Interviewer: A loop leucine, followed directly by two aspartates, marks this site on a VOC domain-containing protein from Lentilactobacillus.

The target sequence is: MNIREIEALNLPVSNLQASLRFYHEVFDLPILELADDVKAARLAKQLLIFSPQEVVNPIEFSVVAKDSVAALESHLANYGVDIKQPAHTVKVMGRDATAIVVADLDDNLITINTYAQKG

The starting design, a 79-residue minibinder, is: SNVLPVSDEMVDAAVKMAKEGKTYYAIRNYAKKQAEKELGRPYPATNMHKYAAKIFDRVAKEHPGADIKKYEKQYKDAQ

Folding the sequences together gives this model.
Amino acid sequence: MNIREIEALNLPVSNLQASLRFYHEVFDLPILELADDVKAARLAKQLLIFSPQEVVNPIEFSVVAKDSVAALESHLANYGVDIKQPAHTVKVMGRDATAIVVADLDDNLITINTYAQKG
Amino acid sequence: SNVLPVSDEMVDAAVKMAKEGKTYYAIRNYAKKQAEKELGRPYPATNMHKYAAKIFDRVAKEHPGADIKKYEKQYKDAQ
């Protein structure tokens, strides 16, 4: 067996168009149309596949941002993003990250990890 | 539906935030937090989409000087 990386996540959403706009505008993700009118956002080499649902059971996932913590905080504040946990230190595989937890329109939680530049 | 009624206080807050240059998401998140305070529980996203749309419809109708055209794409998605 030769499994490699996560290819995609299914992201539950209650309003497809609103969530496509949120991820495009807030996270600067390109929007793609897949087969059978399925919509996705490209997140680096991975896909967030939008799954329309009447009742959303929120998921949680983590992403890495290459921005400075200050730039990330400024961007999130300027866009009025729902910040659930402000910047705090966590360990990820033994590395120190600064994490900010945000919510999308359906309370899916995104932990945004930044790693200190060497200094 | 079971969407909360839009109060005059909420409309006034949305007008103020729009004139201050706040984003659609900032106004929506404010409305969500106020709704959750009133209910004492989480407010589901399906209700929040409709509630936000009603707030902006009232602002557009009652306060044309607030210039909410900049939010049109976001709140029309929610309708």

How do the two meet?

Designer: Every structure and binding verdict here comes from computation, not experiment. That leucine is target Leu105, and binder Tyr25, Arg28 and His49 gather around it. The binder's second helix also reaches target Gly80, Asp82 and Asp107, while its fourth lies along the target helix bearing Arg21 and Glu25. Each variant is made from, and compared with, the best design so far, called the baseline.

Interviewer: What does Thr46→Ser/His49→Arg do in the binder's third helix?

Designer: Predicted affinity is lower, so the baseline stays. His49 hydrogen-bonds to target Ser14 and rests against Asn15 and Leu105, whereas arginine only grazes Ser14 and Asn15. Serine loses threonine's faint touch on the target. Binder Lys32 gains a salt bridge to target Asp82, apparently too little to compensate. This pair alone cannot show which substitution is responsible.

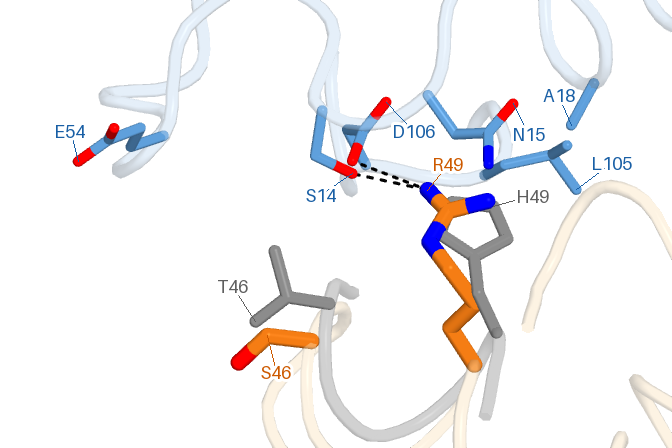
Thr46→Ser/His49→Arg near target Ser14, Asn15, Glu54 and Leu105, with old side chains gray, new ones orange and target residues blue. Throughout, dashed lines are the polar contacts of just the one model drawn; only those that persist from model to model count as bonds in the text.

Interviewer: And Gln74→Asp, in the fourth helix?

Designer: Predicted binding is about the same, and the substitution is not kept. Glutamine lies against target Arg21 and hydrogen-bonds to Glu25. Aspartate gives that up and puts a negative charge near Glu25, while binder Lys73 and Asp77 lose some packing. The contacts don't explain why this costs so little.

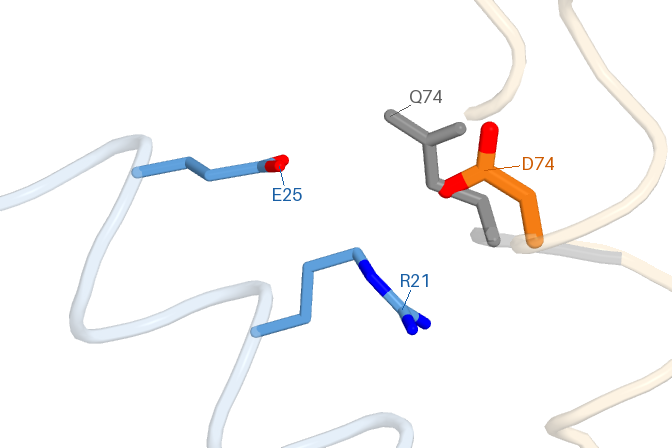
Gln74→Asp beside target Arg21 and Glu25.

Interviewer: How does Lys32→His fare in the second helix?

Designer: It is a poorer predicted binder. Lysine forms a salt bridge with target Asp107, despite sitting near the target's positive Lys84. Histidine, shorter and mostly neutral, hardly reaches Asp107, so the missing charge pair is the likely cost.

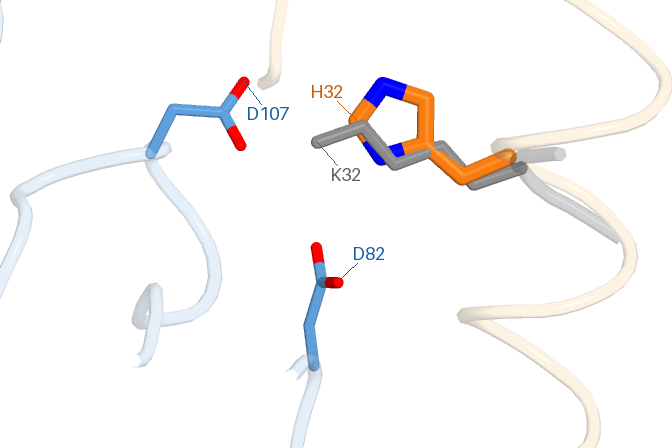
Lys32→His with target Asp82 and Asp107.

Interviewer: What about Arg28→Glu, a turn earlier?

Designer: The modelled interaction gets much weaker. Arginine lays its long side chain against target Leu105, and with glutamate the binder has no reliable placement. An acid may be unwelcome near target Asp106 and Asp107, but that is only an inference.

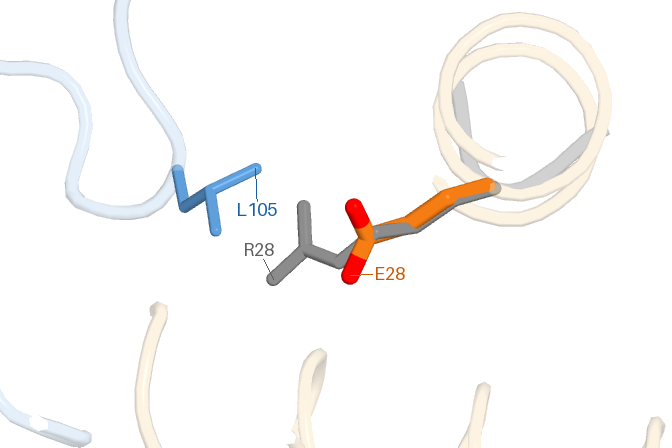
Arg28→Glu near target Leu105.

Interviewer: What happens with Ala26→Gln, in the same helix?

Designer: It is predicted to diminish binding sharply. Alanine just brushes target Tyr79 and Gly80. Glutamine presses on Gly80 and hydrogen-bonds to the backbone of target Ala77. Those added contacts don't account for the drop, though a larger side chain may crowd a spot where the chains approach closely.

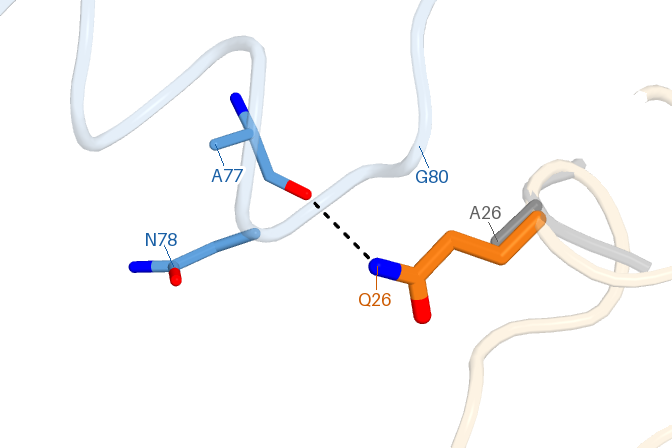
Ala26→Gln beside target Ala77, Asn78 and Gly80.

Interviewer: Back in the fourth helix, what does Gln74→His give?

Designer: Predicted affinity is higher, and this becomes the baseline. Histidine keeps glutamine's contact with target Arg21 and its hydrogen bond to Glu25, and also lies against Glu25. A flat, fairly rigid ring may cover these neighbors on the target helix better while still offering a polar partner.

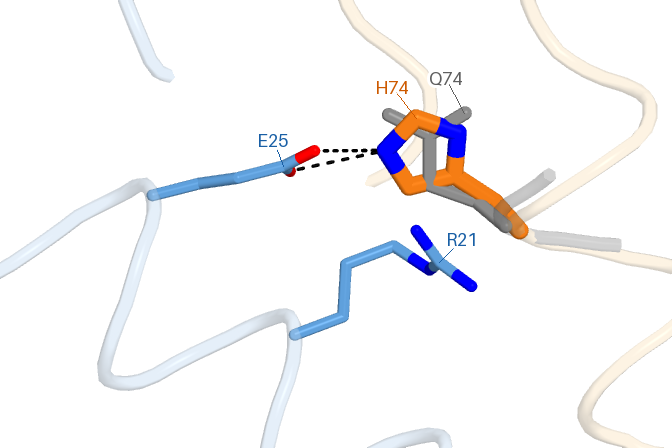
Gln74→His beside target Arg21 and Glu25.

Interviewer: And Ala26→Val/Lys32→Arg, both in the second helix?

Designer: The calculation disfavors the pair. Arginine preserves the salt bridge to target Asp107. Valine bears on target Gly80, which alanine only skims, and binder Asn29 loses its hydrogen bond to that glycine's backbone. Crowding at position 26 would fit the glutamine result too, but the arginine could share the blame.

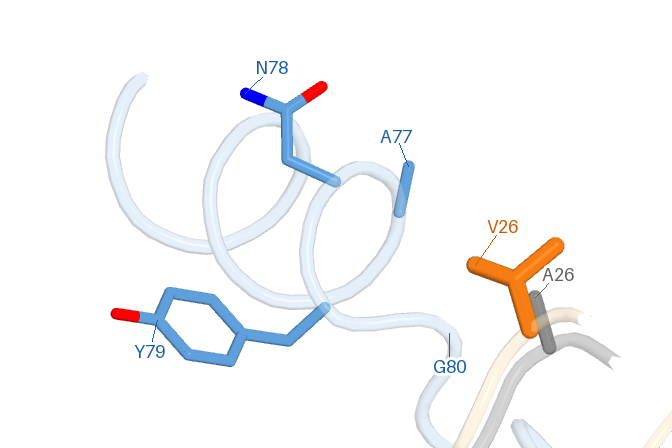
Ala26→Val with target Ala77, Asn78, Tyr79 and Gly80.

Interviewer: What does Ala18→Val do in the binder's first helix?

Designer: Predicted affinity is essentially unchanged, and alanine stays. Neither side chain makes lasting contact with the target, so the extra bulk probably has nothing there to engage.

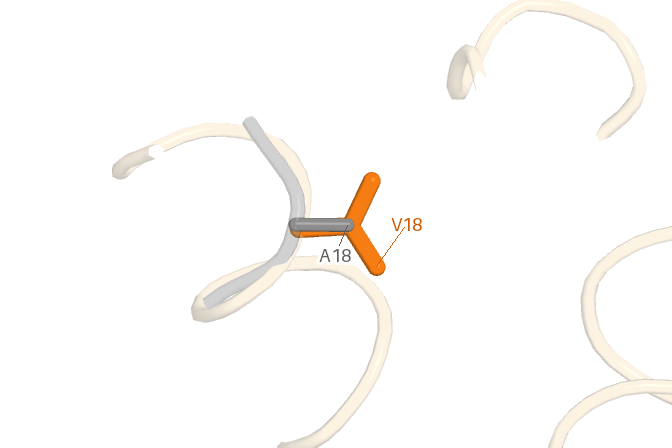
Binder Ala18→Val, with no target residue near enough to draw.

Interviewer: How about Thr46→Ser by itself?

Designer: The modelled interaction holds about level, and the baseline keeps threonine. Both small hydroxyl side chains lightly touch target Ser14 and Glu54. This points to His49→Arg as the costly half of the earlier pair, although the baseline has since changed at position 74.

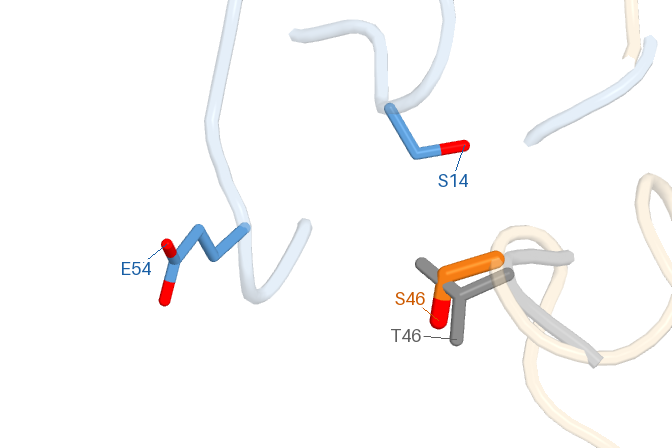
Thr46→Ser near target Ser14 and Glu54.

Interviewer: What comes of Arg28→Lys/Asp77→Thr, in the second and fourth helices?

Designer: That is a far poorer predicted binder. Lysine fails to hold arginine's contact with target Leu105. Threonine still touches target Gln17, but the salt bridge to Arg21 and the backbone hydrogen bond to Asn15 are gone. Binder His49 and His74 also lose their hydrogen bonds, although binder Lys73 gains a salt bridge to target Glu25. The losses are widespread, and either substitution could contribute.

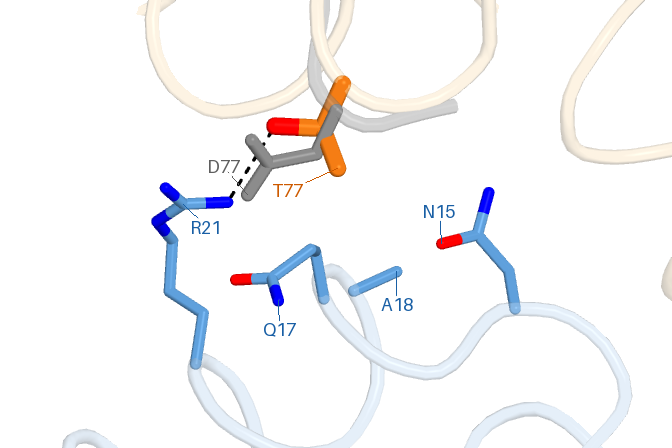
Asp77→Thr with target Asn15, Gln17, Ala18 and Arg21.

Interviewer: And Lys32→Leu, in the second helix?

Designer: Predicted affinity is much lower, and the binder's position on the target becomes uncertain. Leucine cannot replace the salt bridge to target Asp107. Together with the histidine result, this suggests that the acidic patch suits a long, positive side chain.

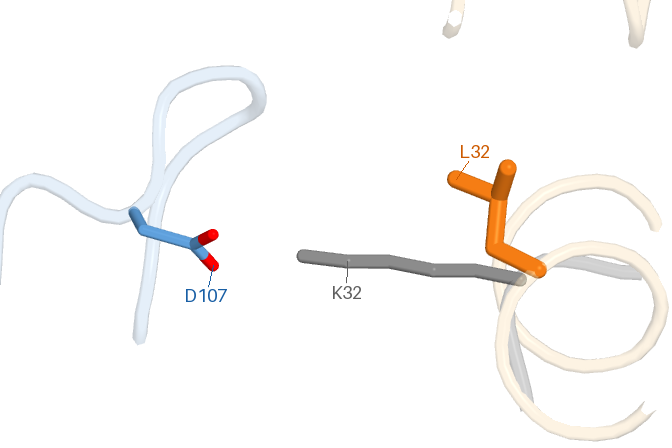
Lys32→Leu near target Asp107, with the variant laid onto the earlier design's pose.

Interviewer: What does Ala45→Ser do in the third helix?

Designer: It is predicted to boost binding, and it joins His74 in the baseline. Alanine simply rests against target Asp106. Serine keeps that contact and adds hydrogen bonds to target Ser14 and Asp106, while binder Thr46 gains one to the backbone of target Glu54. A hydroxyl seems to satisfy these polar loops with little added bulk.

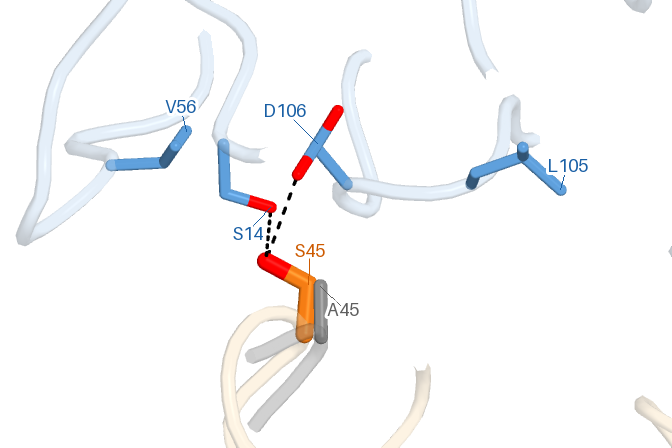
Ala45→Ser among target Ser14, Val56, Leu105 and Asp106.

Interviewer: How does Tyr25→Gln/Arg28→Lys turn out in the second helix?

Designer: The calculation strongly disfavors it and finds no trustworthy binding arrangement. In the baseline, Tyr25 nestles against target Phe22, Val26 and Leu105 and hydrogen-bonds to Glu25, while Arg28 also leans on Leu105. Glutamine is probably a poor substitute for an aromatic ring on that hydrophobic patch, but its effect is not isolated.

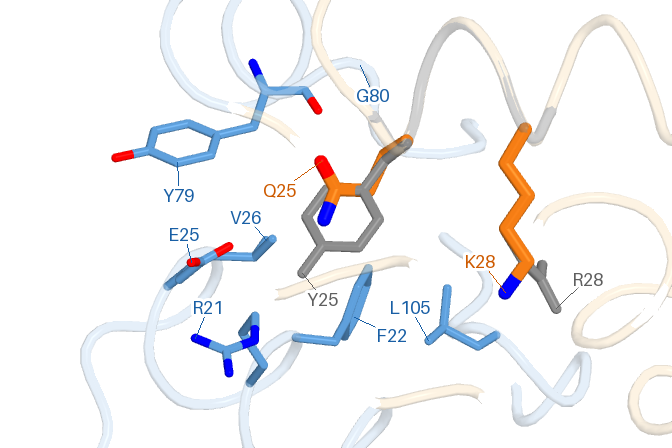
Tyr25→Gln/Arg28→Lys laid onto the earlier design's pose, near target Phe22, Glu25, Val26 and Leu105.

Interviewer: What about Arg28→Lys alone?

Designer: The modelled interaction gets weaker. Lysine keeps the charge but only skims target Leu105, and binder Thr46 loses its hydrogen bond to target Glu54. Arginine's broad, flat end may therefore supply something that charge alone cannot. Both pairs containing this substitution fall further, suggesting that Asp77→Thr and Tyr25→Gln carry costs of their own.

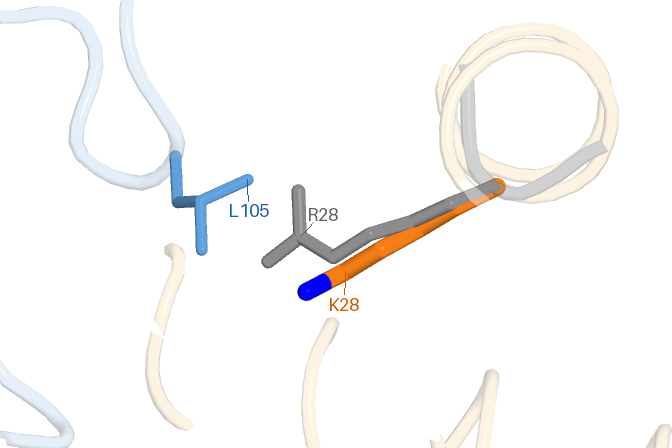
Arg28→Lys beside target Leu105.

Interviewer: And Met10→Leu/Arg28→Tyr, in the first and second helices?

Designer: This is a better predicted binder, and both substitutions enter the baseline. Tyrosine lies against target Leu105, as arginine does, and also hydrogen-bonds to its backbone. Position 10 has no persistent target contact either way, so tyrosine is the more visible explanation, but no variant separates the two.

Other contacts shift as well. The backbone hydrogen bond to target Asn15 passes from binder Asp77 to Ala78, and binder His49 loses its bond to target Ser14. Binder Lys32 is no longer close to target Lys84, while binder Glu36 comes near the similarly charged target Asp107.

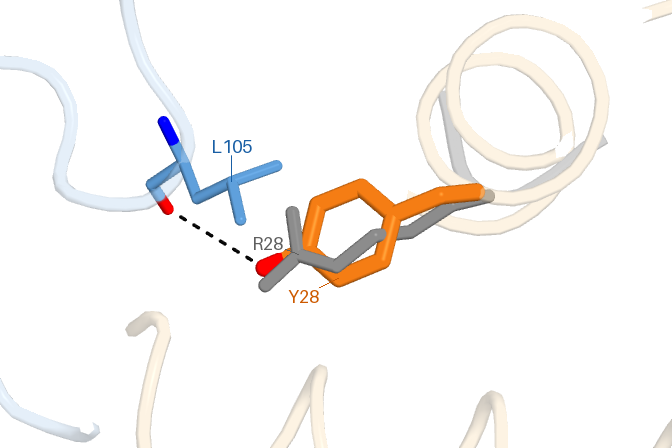
Arg28→Tyr beside target Leu105.

Interviewer: What happens with Ala78→Lys, near the end of the fourth helix?

Designer: Predicted affinity is lower. Alanine's backbone hydrogen bond to target Asn15 disappears, and lysine finds no stable partner. Binder His74 also loses its bond to target Glu25, even as binder Tyr25 gains contacts with target Arg21 and Tyr79. Since lysine has the same backbone, the larger side chain may be changing how this helix sits.

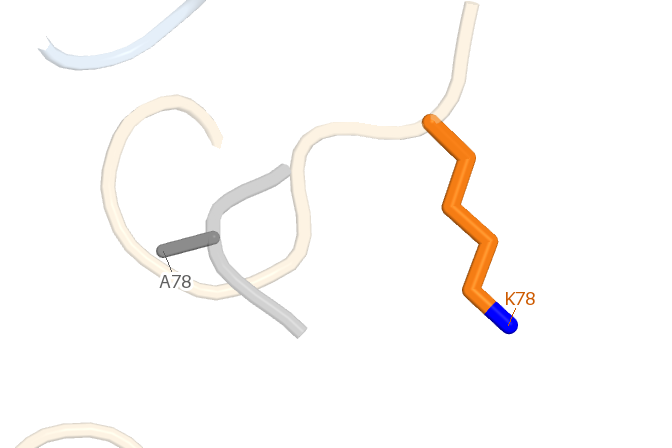
Ala78→Lys, with the old binder laid onto the new pose and no target residue near enough to draw.

Interviewer: How does His74→Glu fare, a turn earlier?

Designer: It is predicted to diminish binding greatly. Glutamate gains a salt bridge to target Arg21, contact with Ala18 and a backbone hydrogen bond to Asn15. Against that, histidine's bond to target Glu25 is lost, as is binder Ala78's to Asn15. Repulsion from Glu25 is conceivable, yet aspartate here roughly matches glutamine, so the contacts don't fully explain the size of the drop.

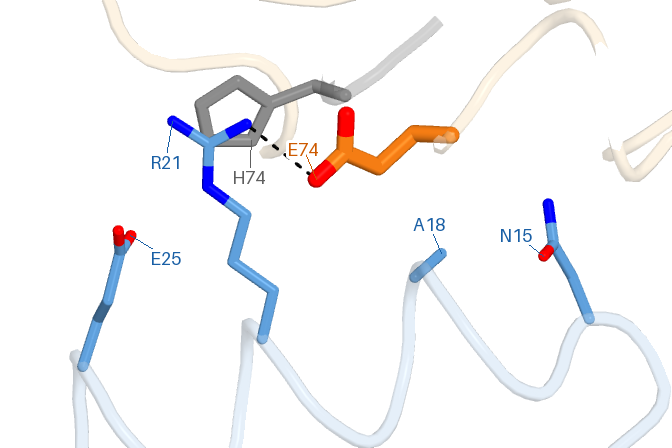
His74→Glu with target Asn15, Ala18, Arg21 and Glu25.

Interviewer: What about His49→Leu, in the third helix?

Designer: The calculation disfavors it. Histidine touches both target Asn15 and Leu105, while leucine keeps only Asn15. The Ser14 hydrogen bond is already absent from this baseline, so the ring's fit against Leu105 is the likelier loss. The arginine variant lacks that contact too.

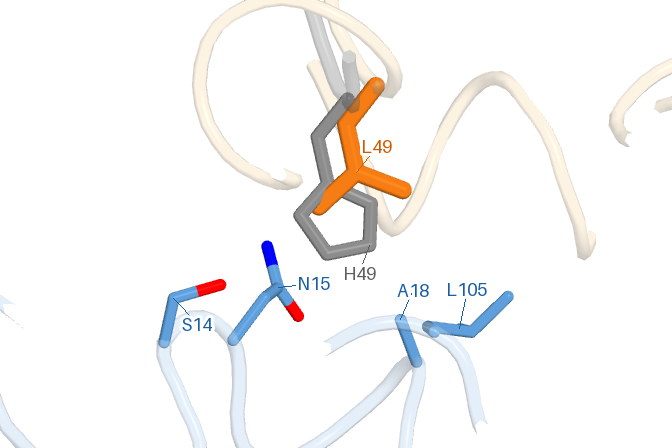
His49→Leu among target Ser14, Asn15, Ala18 and Leu105.

Interviewer: And Tyr28→Leu/Asn29→Lys, in the second helix?

Designer: The modelled interaction gets far weaker. Leucine scarcely reaches target Leu105 and cannot make tyrosine's hydrogen bond. Lysine stays against target Asp82 but bonds to the backbone of Val81 instead of Gly80. Binder Tyr25 and Ala78 lose hydrogen bonds to target Phe22 and Asn15, respectively, while binder Asp77 regains contacts around Asn15. The binder seems to settle differently, and neither substitution can be singled out.

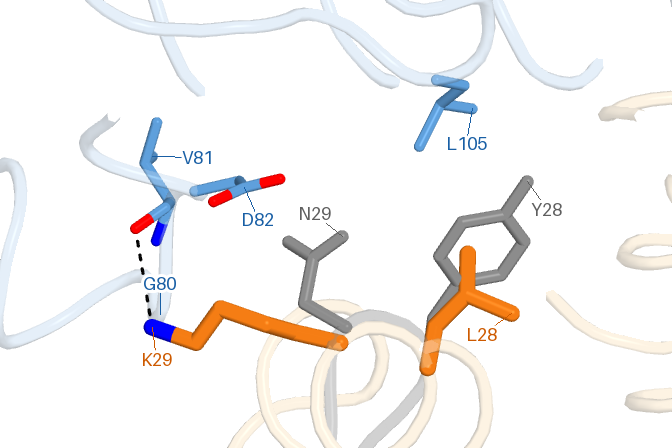
Tyr28→Leu/Asn29→Lys near target Gly80, Val81, Asp82 and Leu105.

Interviewer: Which design comes out best overall?

Designer: The one carrying Met10→Leu/Arg28→Tyr/Ala45→Ser/Gln74→His. It is a far better predicted binder than the start, with a confidently modelled interface.

Its sequence is: SNVLPVSDELVDAAVKMAKEGKTYYAIYNYAKKQAEKELGRPYPSTNMHKYAAKIFDRVAKEHPGADIKKYEKHYKDAQ

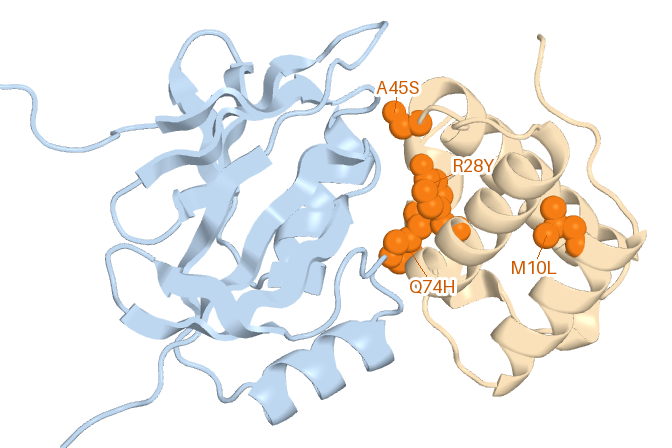
The whole final complex, with the target pale blue, the binder pale orange and side chains that differ from the start as orange spheres.

Interviewer: So what does this target want from a binder?

Designer: The predictions favor flat side chains with polar groups around target Leu105. Binder Tyr25 covers the hydrophobic patch it forms with Phe22 and Val26, Tyr28 reaches its backbone, and His49 spans from it to Asn15. The evidence for the tyrosines comes from paired substitutions, so it is less direct.

Around that center, they favor well-matched polar partners: binder Lys32 for target Asp107, Ser45 for target Ser14 and Asp106, and His74 for target Arg21 and Glu25. The best design also keeps binder Thr23 and Asn29 bonded to the target backbone at Tyr79 and Gly80, and binder Asp77 paired with target Arg21, though none is varied alone.

The calculation disfavors extra bulk at binder position 26, glutamate or lysine at 28, loss of the positive charge at 32, leucine at 49, glutamate at 74 and lysine at 78. A new hydrogen bond or salt bridge is no guarantee of higher predicted affinity. The favored variants keep the packing already present at the substituted positions and add to it.